# Side-chain preferences of a nanobody against a Bacillus XkdX family protein

A tryptophan, presented on a helix one turn from a tyrosine, marks the site considered here on the target, an XkdX family protein from Bacillus. The binder is a 124-residue nanobody (VHH), whose complementarity-determining loops are called CDR1, CDR2 and CDR3.

Target sequence: MEWFKCIQYCYSWKAYNDEDVAKYVELGKITDIQYKEITGKEYPFPSDVPSGETDEPAGVELNKEG

Starting nanobody: EVQLVESGGGLVQPGGSLRLSCAASGFSGFLEFIIGWVRRAPGKGEELVARILPFFGATSYADSVKGRFTISADISKNTAYLQMNSLRVEDTAVYYCAKAEFNDHYGELDFDYWGQGTLVTVSS

This is the structural model for those sequences.
């Protein structure tokens, strides 16, 4: 079964939304990296260890770097 | 080897309905294929009207048929269907069932197995 390819087609056809794709990460059929390749978004990891504290200020001091 | 057999074509009046069937055989996994309905009318090229991934239930339609045609599949029977409602004279064509290969350009499909076609005539 070509899980990644099939789910990629399903998403591109707008038949699957982000939540539908995420179910297949949870089932272990695709990876979180493949989720990002399909949706363009970070996989929403379970709440006890969220990988995306995206509100963290990083790189905001770009004025110092040329 | 994959074999596809269409049925259900015929003569119907404008506004009428037909249901096409595509019985698939000779494969190890109906679930892994993209199945499509392609039509060819006299003086026109081929038009992909509908496609489905049977296991995943995902479908896609040409704008010319959206809201009127519905593709479906019965995995237990290895059969895909095209329900055609609100038929118009311009829907007159030979309808082919086809199987697509996956490719790296997922917006484009290469159909490698084709049925014999079934004629649909919409005429008053």
């Amino acid at each position: 079964m070509e899980w990644f390819k099939c789910i990629q087609y399903c998403y591109s056809w707008k038949a699957y939304n982000d939540e539908d794709v995420a179910k297949y990460v949870e089932l272990g059929k695709i990876t979180d990296i493949q989720y990002k390749e399909i949706t363009g978004k970070e996989y929403p990891f379970p709440s006890d260890v969220p990988s995306g504290e995206t509100d963290e200020p990083a790189g905001v001091e770009l004025n110092k770097e040329g | 080897e994959v074999q596809l057999v269409e049925s259900g074509g015929g003569l119907v009046q404008p506004g009428g309905s037909l249901r096409l069937s595509c019985a698939a055989s000779g494969f190890s996994g109906f679930l892994e294929f993209i199945i499509g309905w392609v039509r060819r009318a006299p003086g026109k090229g081929e038009e992909l009207v509908a496609r489905i991934l049977p296991f995943f239930g995902a479908t896609s339609y040409a704008d010319s048929v959206k809201g009127r045609f519905t593709i479906s599949a019965d995995i237990s029977k290895n059969t895909a269907y095209l329900q055609m409602n609100s038929l118009r004279v311009e829907d007159t064509a030979v309808y082919y069932c086809a199987k697509a290969e996956f490719n790296d350009h997922y917006g484009e499909l290469d159909f490698d197995y084709w049925g014999q076609g079934t004629l649909v005539t919409v005429s008053s």

All structures and changes in binding come from prediction, not measurement. Residues are numbered sequentially along each chain, without an antibody numbering scheme. Each design is compared with the parent sequence, meaning the best variant up to that point.

## 1. Y106F

Y106F, in CDR3, is predicted to be harmless but brings no gain. The binder's Tyr106 rests against Gln8, Tyr9 and Ser12 of the target, whereas phenylalanine keeps Gln8 and Tyr9 and exchanges Ser12 for Lys5. The hydroxyl group appears dispensable, and the starting nanobody remains the parent sequence.

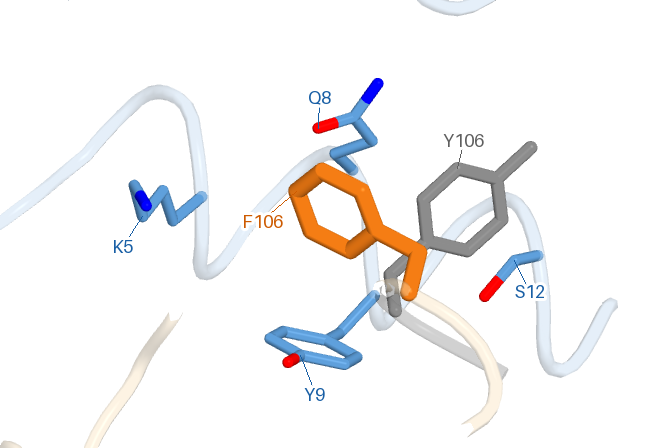
Y106F, with the old side chain in gray, the new one in orange, and target Lys5, Gln8, Tyr9 and Ser12 in blue. Dashes in these pictures mark polar contacts in a single prediction; only those that persist from model to model count as bonds in the text.

## 2. Y106G

Y106G comes out level with the parent sequence in the prediction and is not adopted. Glycine has no ring to lay against target Gln8, Tyr9 and Ser12. The variant cannot be placed reliably, but the tolerance of both phenylalanine and glycine suggests that this side chain contributes little overall.

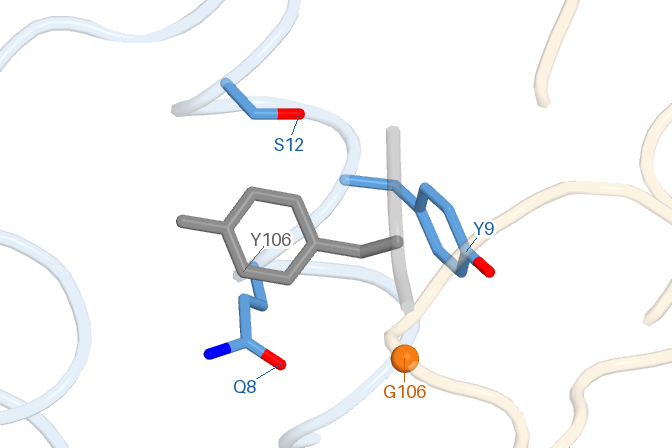
Y106G superimposed on the parent pose, beside target Gln8, Tyr9 and Ser12.

## 3. R51V

The CDR2 mutation R51V underperforms in silico. The binder's Arg51 lies against target Trp13, the tryptophan that marks the site. Arginine suits an indole ring because it offers a long aliphatic stem and a flat cationic tip. Valine is probably too short to replace it, although the new arrangement is uncertain.

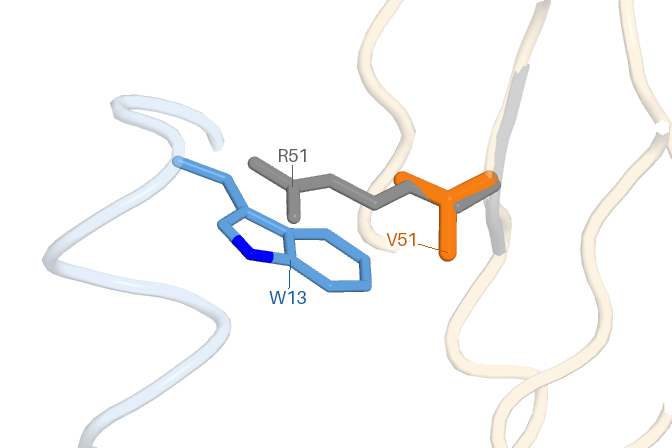
R51V laid onto the parent pose, with target Trp13.

## 4. N103E

Predicted binding is essentially unchanged by N103E, and the parent sequence stands. In CDR3, Asn103 forms backbone hydrogen bonds with target Lys5 and Tyr9, and a further hydrogen bond to Tyr9. The glutamate variant has no dependable geometry, but its tolerance suggests that the amide is not essential here.

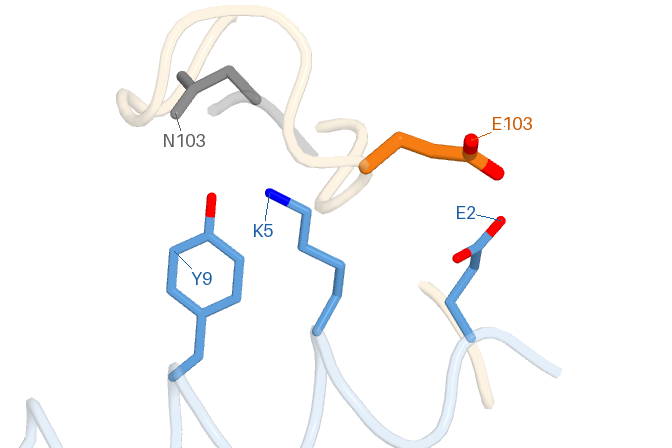
N103E overlaid on the parent pose, near target Glu2, Lys5 and Tyr9.

## 5. F102V

F102V is predicted to boost binding and enters the parent sequence. Phe102 of CDR3 contacts Glu2, Cys6 and Tyr9 of the target. Valine retains these partners while adding contact with Lys5 and a backbone hydrogen bond to Tyr9. A compact side chain may let the loop settle closer to the helix, bringing its main chain within hydrogen-bonding distance.

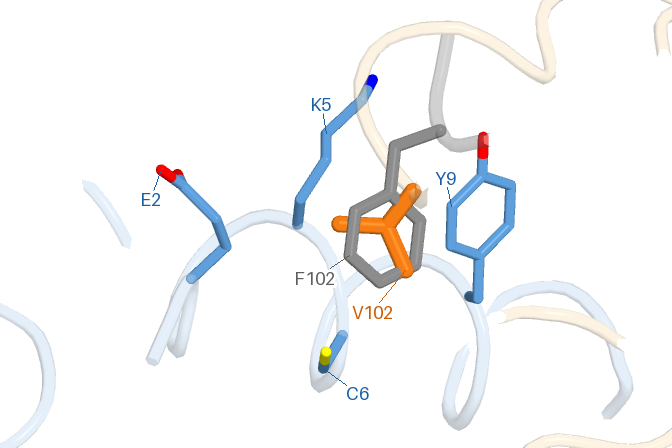
F102V among target Glu2, Lys5, Cys6 and Tyr9.

## 6. F56M/A58W

The design carrying F56M/A58W comes out far behind in the prediction. In the parent sequence, Phe56 of CDR2 nestles among target Trp3, Cys6, Ile7, Cys10, Tyr16 and Tyr24, while nearby Ala58 meets target Cys10 and Trp13. Methionine gives up a rigid ring, and tryptophan may crowd a space suited to a methyl group. With both changed and no trustworthy model of the complex, the loss cannot be apportioned.

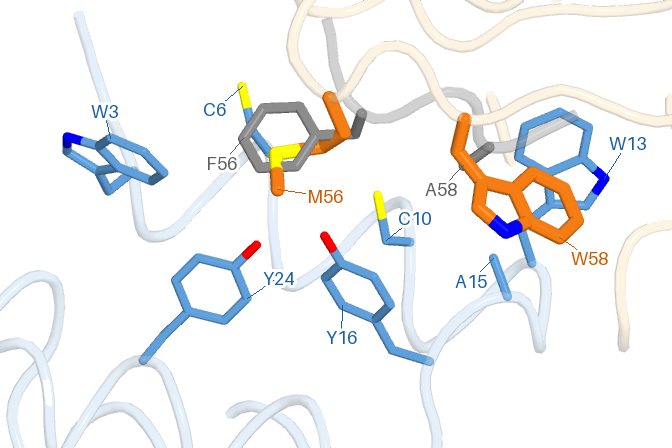
F56M/A58W with target Trp3, Cys6, Cys10, Trp13, Ala15, Tyr16 and Tyr24.

## 7. I34V

In CDR1, I34V is predicted to be harmful. The binder's Ile34 spans target Tyr9 and Trp13, and valine still touches both, though binder Val102 loses contact with target Glu2. Being one carbon smaller, valine plausibly fills the space beside these rings less completely.

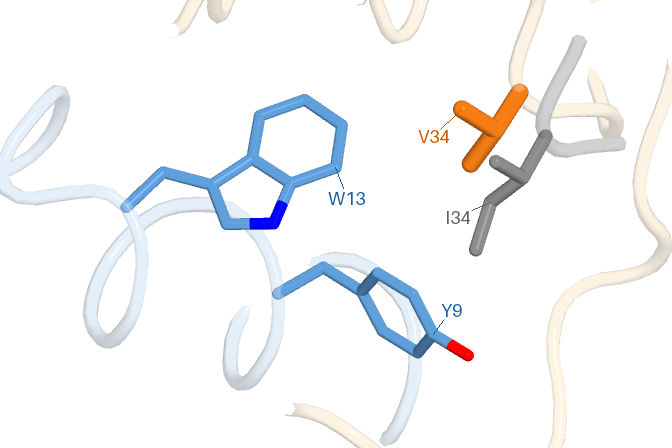
I34V beside target Tyr9 and Trp13.

## 8. F56I

F56I underperforms severely in silico. It removes the binder ring that occupies the hydrophobic pocket lined by target Trp3, Tyr16, Tyr24 and their neighbours, and where the isoleucine would sit is unclear. Hydrophobicity alone seems insufficient, perhaps because a short, branched side chain lacks the reach and flat face of phenylalanine.

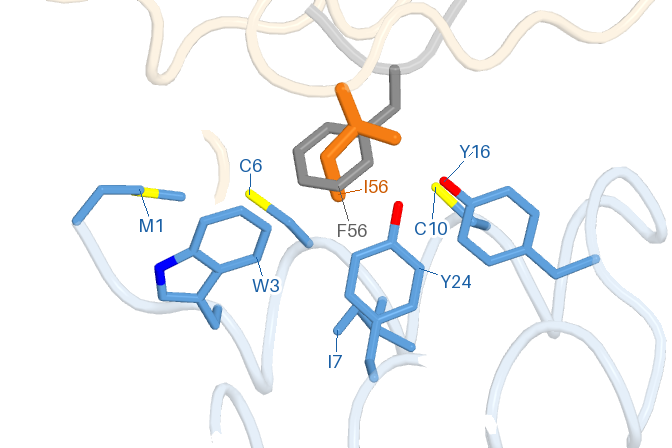
F56I with target Met1, Trp3, Cys6, Ile7, Cys10, Tyr16 and Tyr24.

## 9. F56W

F56W is predicted to diminish binding. Tryptophan keeps target Cys6 and Cys10 and reaches Met1, but gives up Trp3, Ile7, Tyr16 and Tyr24. Binder Phe55 also parts from target Trp3, as does binder Val102 from target Glu2. The penalty is smaller than for isoleucine, suggesting that an aromatic ring helps but that indole is too large to seat properly.

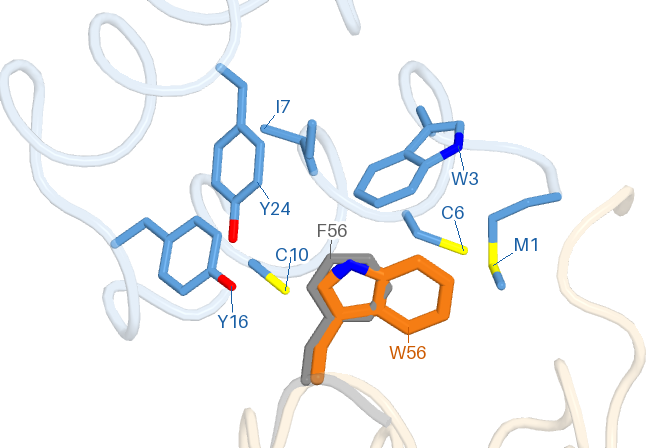
F56W with target Met1, Trp3, Cys6, Ile7, Cys10, Tyr16 and Tyr24.

## 10. F55V

With F55V, the design falls behind the parent sequence in the prediction. Phe55 of CDR2 covers Met1 and Trp3 at the target's amino terminus. The variant's placement is unresolved, but valine would be expected to offer less surface to these large nonpolar side chains.

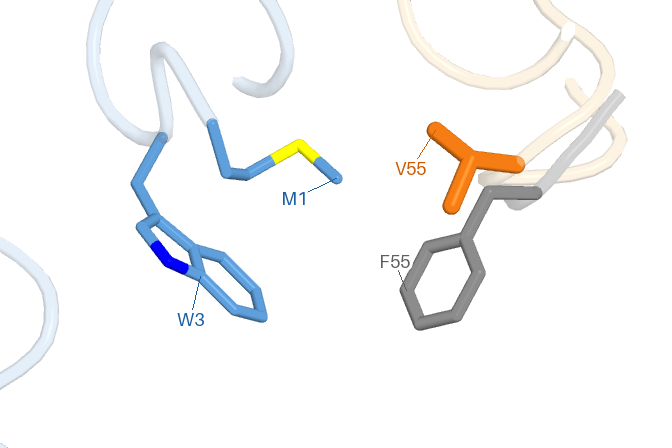
F55V next to target Met1 and Trp3.

## 11. L31G/G57R

L31G/G57R outperforms the parent sequence in silico, and both mutations are carried forward. Leu31 of CDR1 only grazes target Met1, and the glycine replacing it makes no persistent contact. In CDR2, neither Gly57 nor Arg57 engages the target consistently. Elsewhere, binder Val102 loses its contact with target Glu2. The contacts do not explain the gain, and neither mutation can be credited alone.

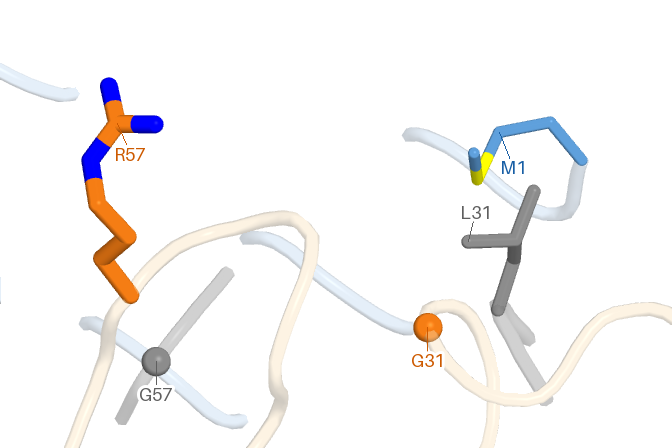
L31G/G57R shown with target Met1.

## 12. R51Y/I52Y

R51Y/I52Y is predicted to be very harmful. The binder's Arg51 leans on target Trp13, which the adjacent Ile52 only brushes, and neither tyrosine can be located with confidence. Loss of the arginine may contribute, as with R51V, but a bulky ring at position 52 could also distort the base of CDR2.

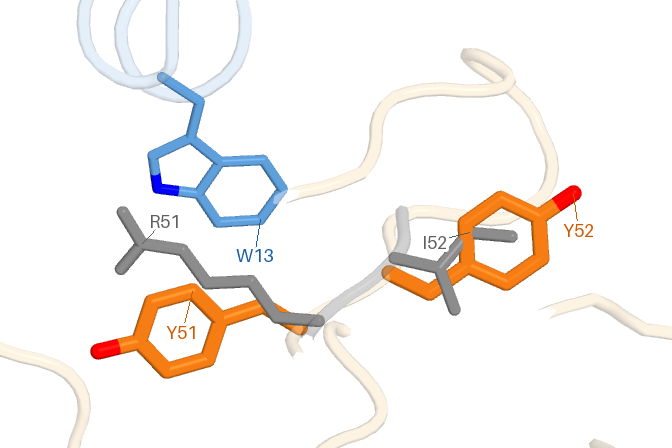
R51Y/I52Y near target Trp13.

## 13. R51G/L53K

The prediction puts R51G/L53K far behind the parent sequence. Binder Arg51 and Leu53 both adjoin target Trp13, and the leucine also reaches Cys6. No reliable arrangement emerges for the variant. Glycine removes packing surface and lysine brings charge to a largely nonpolar patch, so either or both could be responsible.

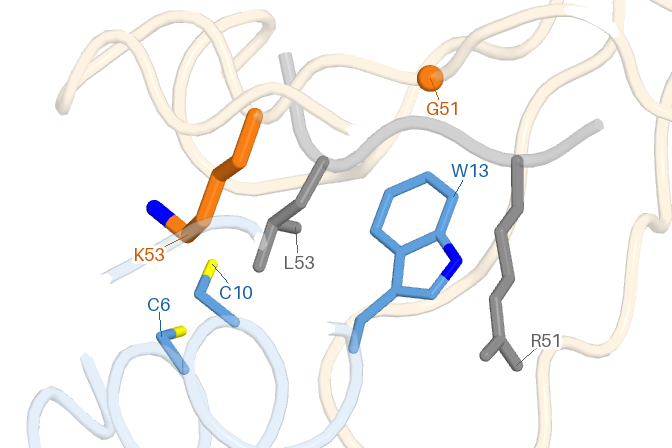
R51G/L53K with target Cys6, Cys10 and Trp13.

## 14. H105Y

H105Y is predicted to be helpful and joins the parent sequence. His105 of CDR3 has no lasting contact with the target, whereas Tyr105 lies against target Tyr9 and forms a backbone hydrogen bond with it. Binder Tyr106 meanwhile releases target Gln8. Closer engagement of Tyr9 seems to outweigh that loss, consistent with the earlier tolerance at position 106.

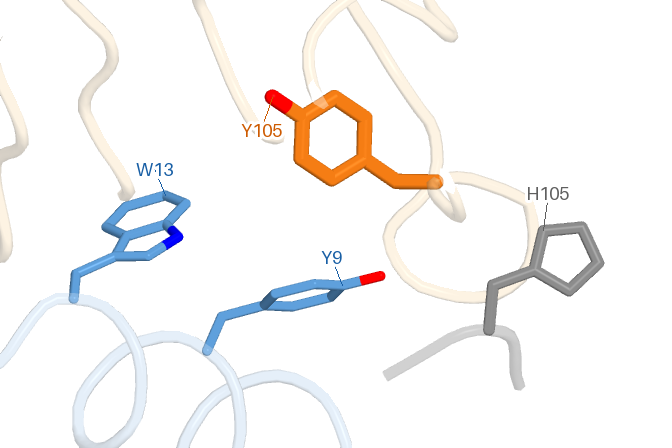
H105Y with the previous binder laid onto the new pose, beside target Tyr9 and Trp13.

## 15. I34V

Introduced into the updated parent sequence, I34V again underperforms in silico. This time valine keeps target Trp13 but loses Tyr9, and binder Tyr105 loses both its packing and its hydrogen bond with Tyr9. New contacts from binder Phe56 to target Ile7 and from binder Leu109 to target Tyr9 apparently do not compensate. The repeated result supports a preference for the longer isoleucine.

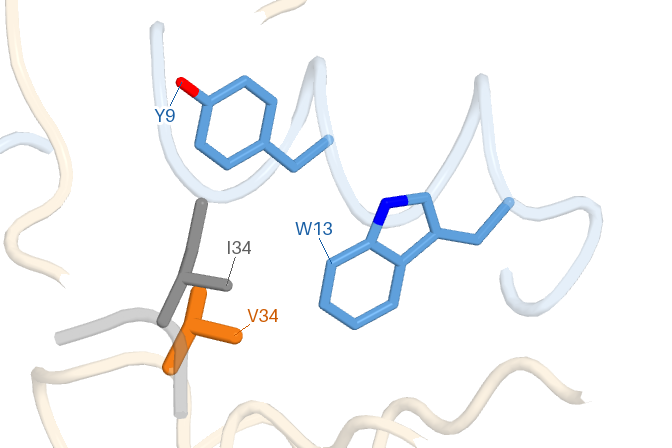
I34V with target Tyr9 and Trp13.

## 16. I34V/N103E

The combination I34V/N103E is predicted to diminish binding. Binder Val34 again retains target Trp13 without Tyr9, which binder Leu109 now touches. In this parent sequence Asn103 touches and hydrogen-bonds to target Glu2, whereas Glu103 makes a backbone hydrogen bond to target Lys5. Like charges may keep the glutamates apart, but I34V is unfavorable by itself and could account for the result.

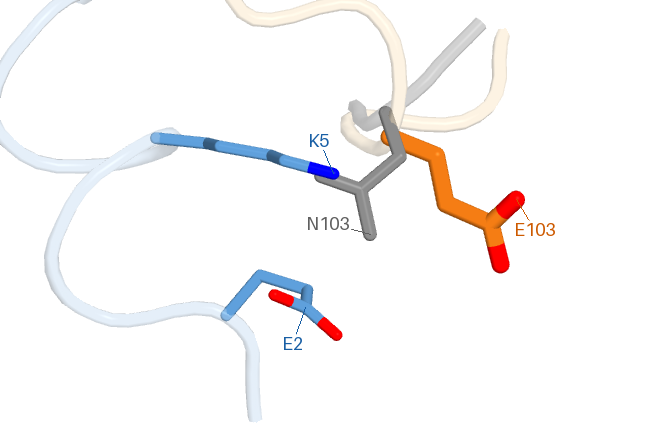
The N103E mutation with target Glu2 and Lys5.

## 17. L53F

L53F comes out behind by a wide margin in the prediction. Phenylalanine touches target Cys6 and Trp13, just as leucine does. In CDR3, Tyr105 no longer lies against target Tyr9, Asn103 and the Glu108 backbone gain hydrogen bonds to that residue, and Tyr106 regains target Gln8. These contacts do not readily explain so large a loss, though the rigid ring may fit poorly and shift the binder on the helix.

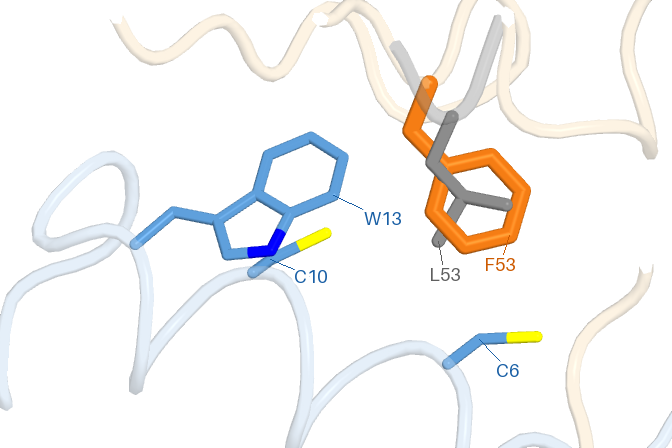
L53F beside target Cys6, Cys10 and Trp13.

## 18. V102L/N103Q

V102L/N103Q underperforms the parent sequence in silico. Leu102 keeps target Glu2, Lys5 and Tyr9 but loses Cys6 and the backbone hydrogen bond to Tyr9. Gln103 trades the asparagine's contacts with target Glu2 for a backbone hydrogen bond to Tyr9, from which binder Tyr105 disengages. Binder Asp104 gains a salt bridge to target Lys5, while binder Tyr106 and Leu109 reach target Ser12 and Tyr9, respectively. The result fits a preference for a compact residue at position 102, although the two mutations are not separated.

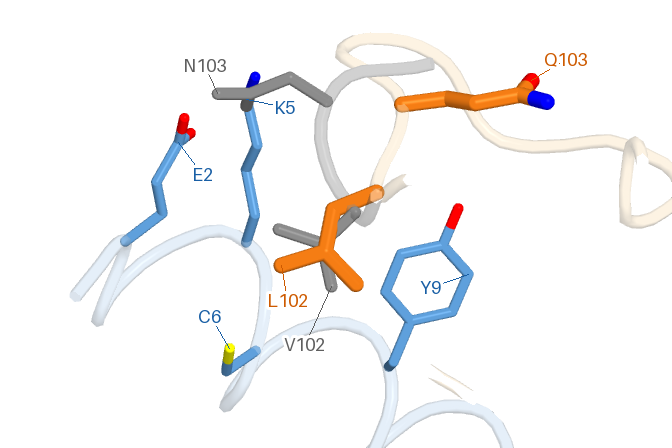
V102L/N103Q among target Glu2, Lys5, Cys6 and Tyr9.

## The resulting design and the preferences of the site

The best design overall is design 14, which carries L31G/G57R/F102V/H105Y. It comes out far ahead of the starting nanobody in the prediction, and its interface is modelled with moderate confidence.

Final sequence: EVQLVESGGGLVQPGGSLRLSCAASGFSGFGEFIIGWVRRAPGKGEELVARILPFFRATSYADSVKGRFTISADISKNTAYLQMNSLRVEDTAVYYCAKAEVNDYYGELDFDYWGQGTLVTVSS

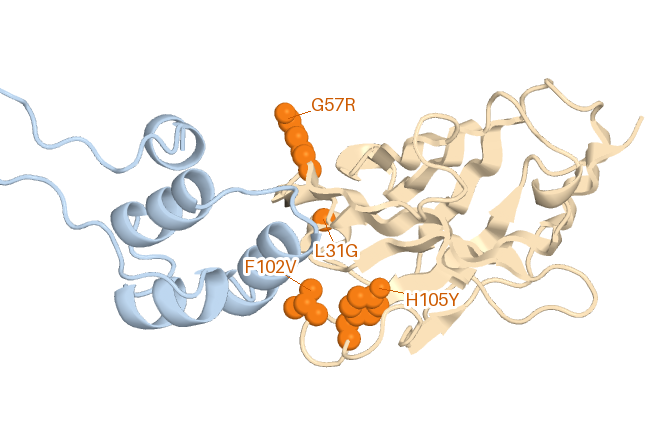
The whole final complex, with the target in pale blue, the binder in pale orange and the side chains changed by L31G/G57R/F102V/H105Y as orange spheres.

The predictions favor a largely hydrophobic interface built from closely sized side chains. In CDR2, they favor phenylalanine at position 56, in the pocket bounded by target Trp3, Cys6, Cys10, Tyr16 and Tyr24, and another at position 55 over target Met1 and Trp3. Around target Trp13, the preferred binder residues are Ile34, Arg51 and Leu53. Binder Ala58 lies there too, although its only replacement comes paired with another mutation.

In CDR3, the predictions favor a compact valine at position 102 and tyrosine at 105, each combining packing with a backbone hydrogen bond to target Tyr9. Positions 103 and 106 appear permissive, at least in the starting nanobody. Binder Gly31 and Arg57 are favored as a pair, without a clear structural reason.

The changes to avoid, on this computed evidence, are shortening the side chains at binder positions 34, 51 and 55, placing a bulky ring at 53, and replacing Phe56 with either a branched aliphatic residue or a larger aromatic one.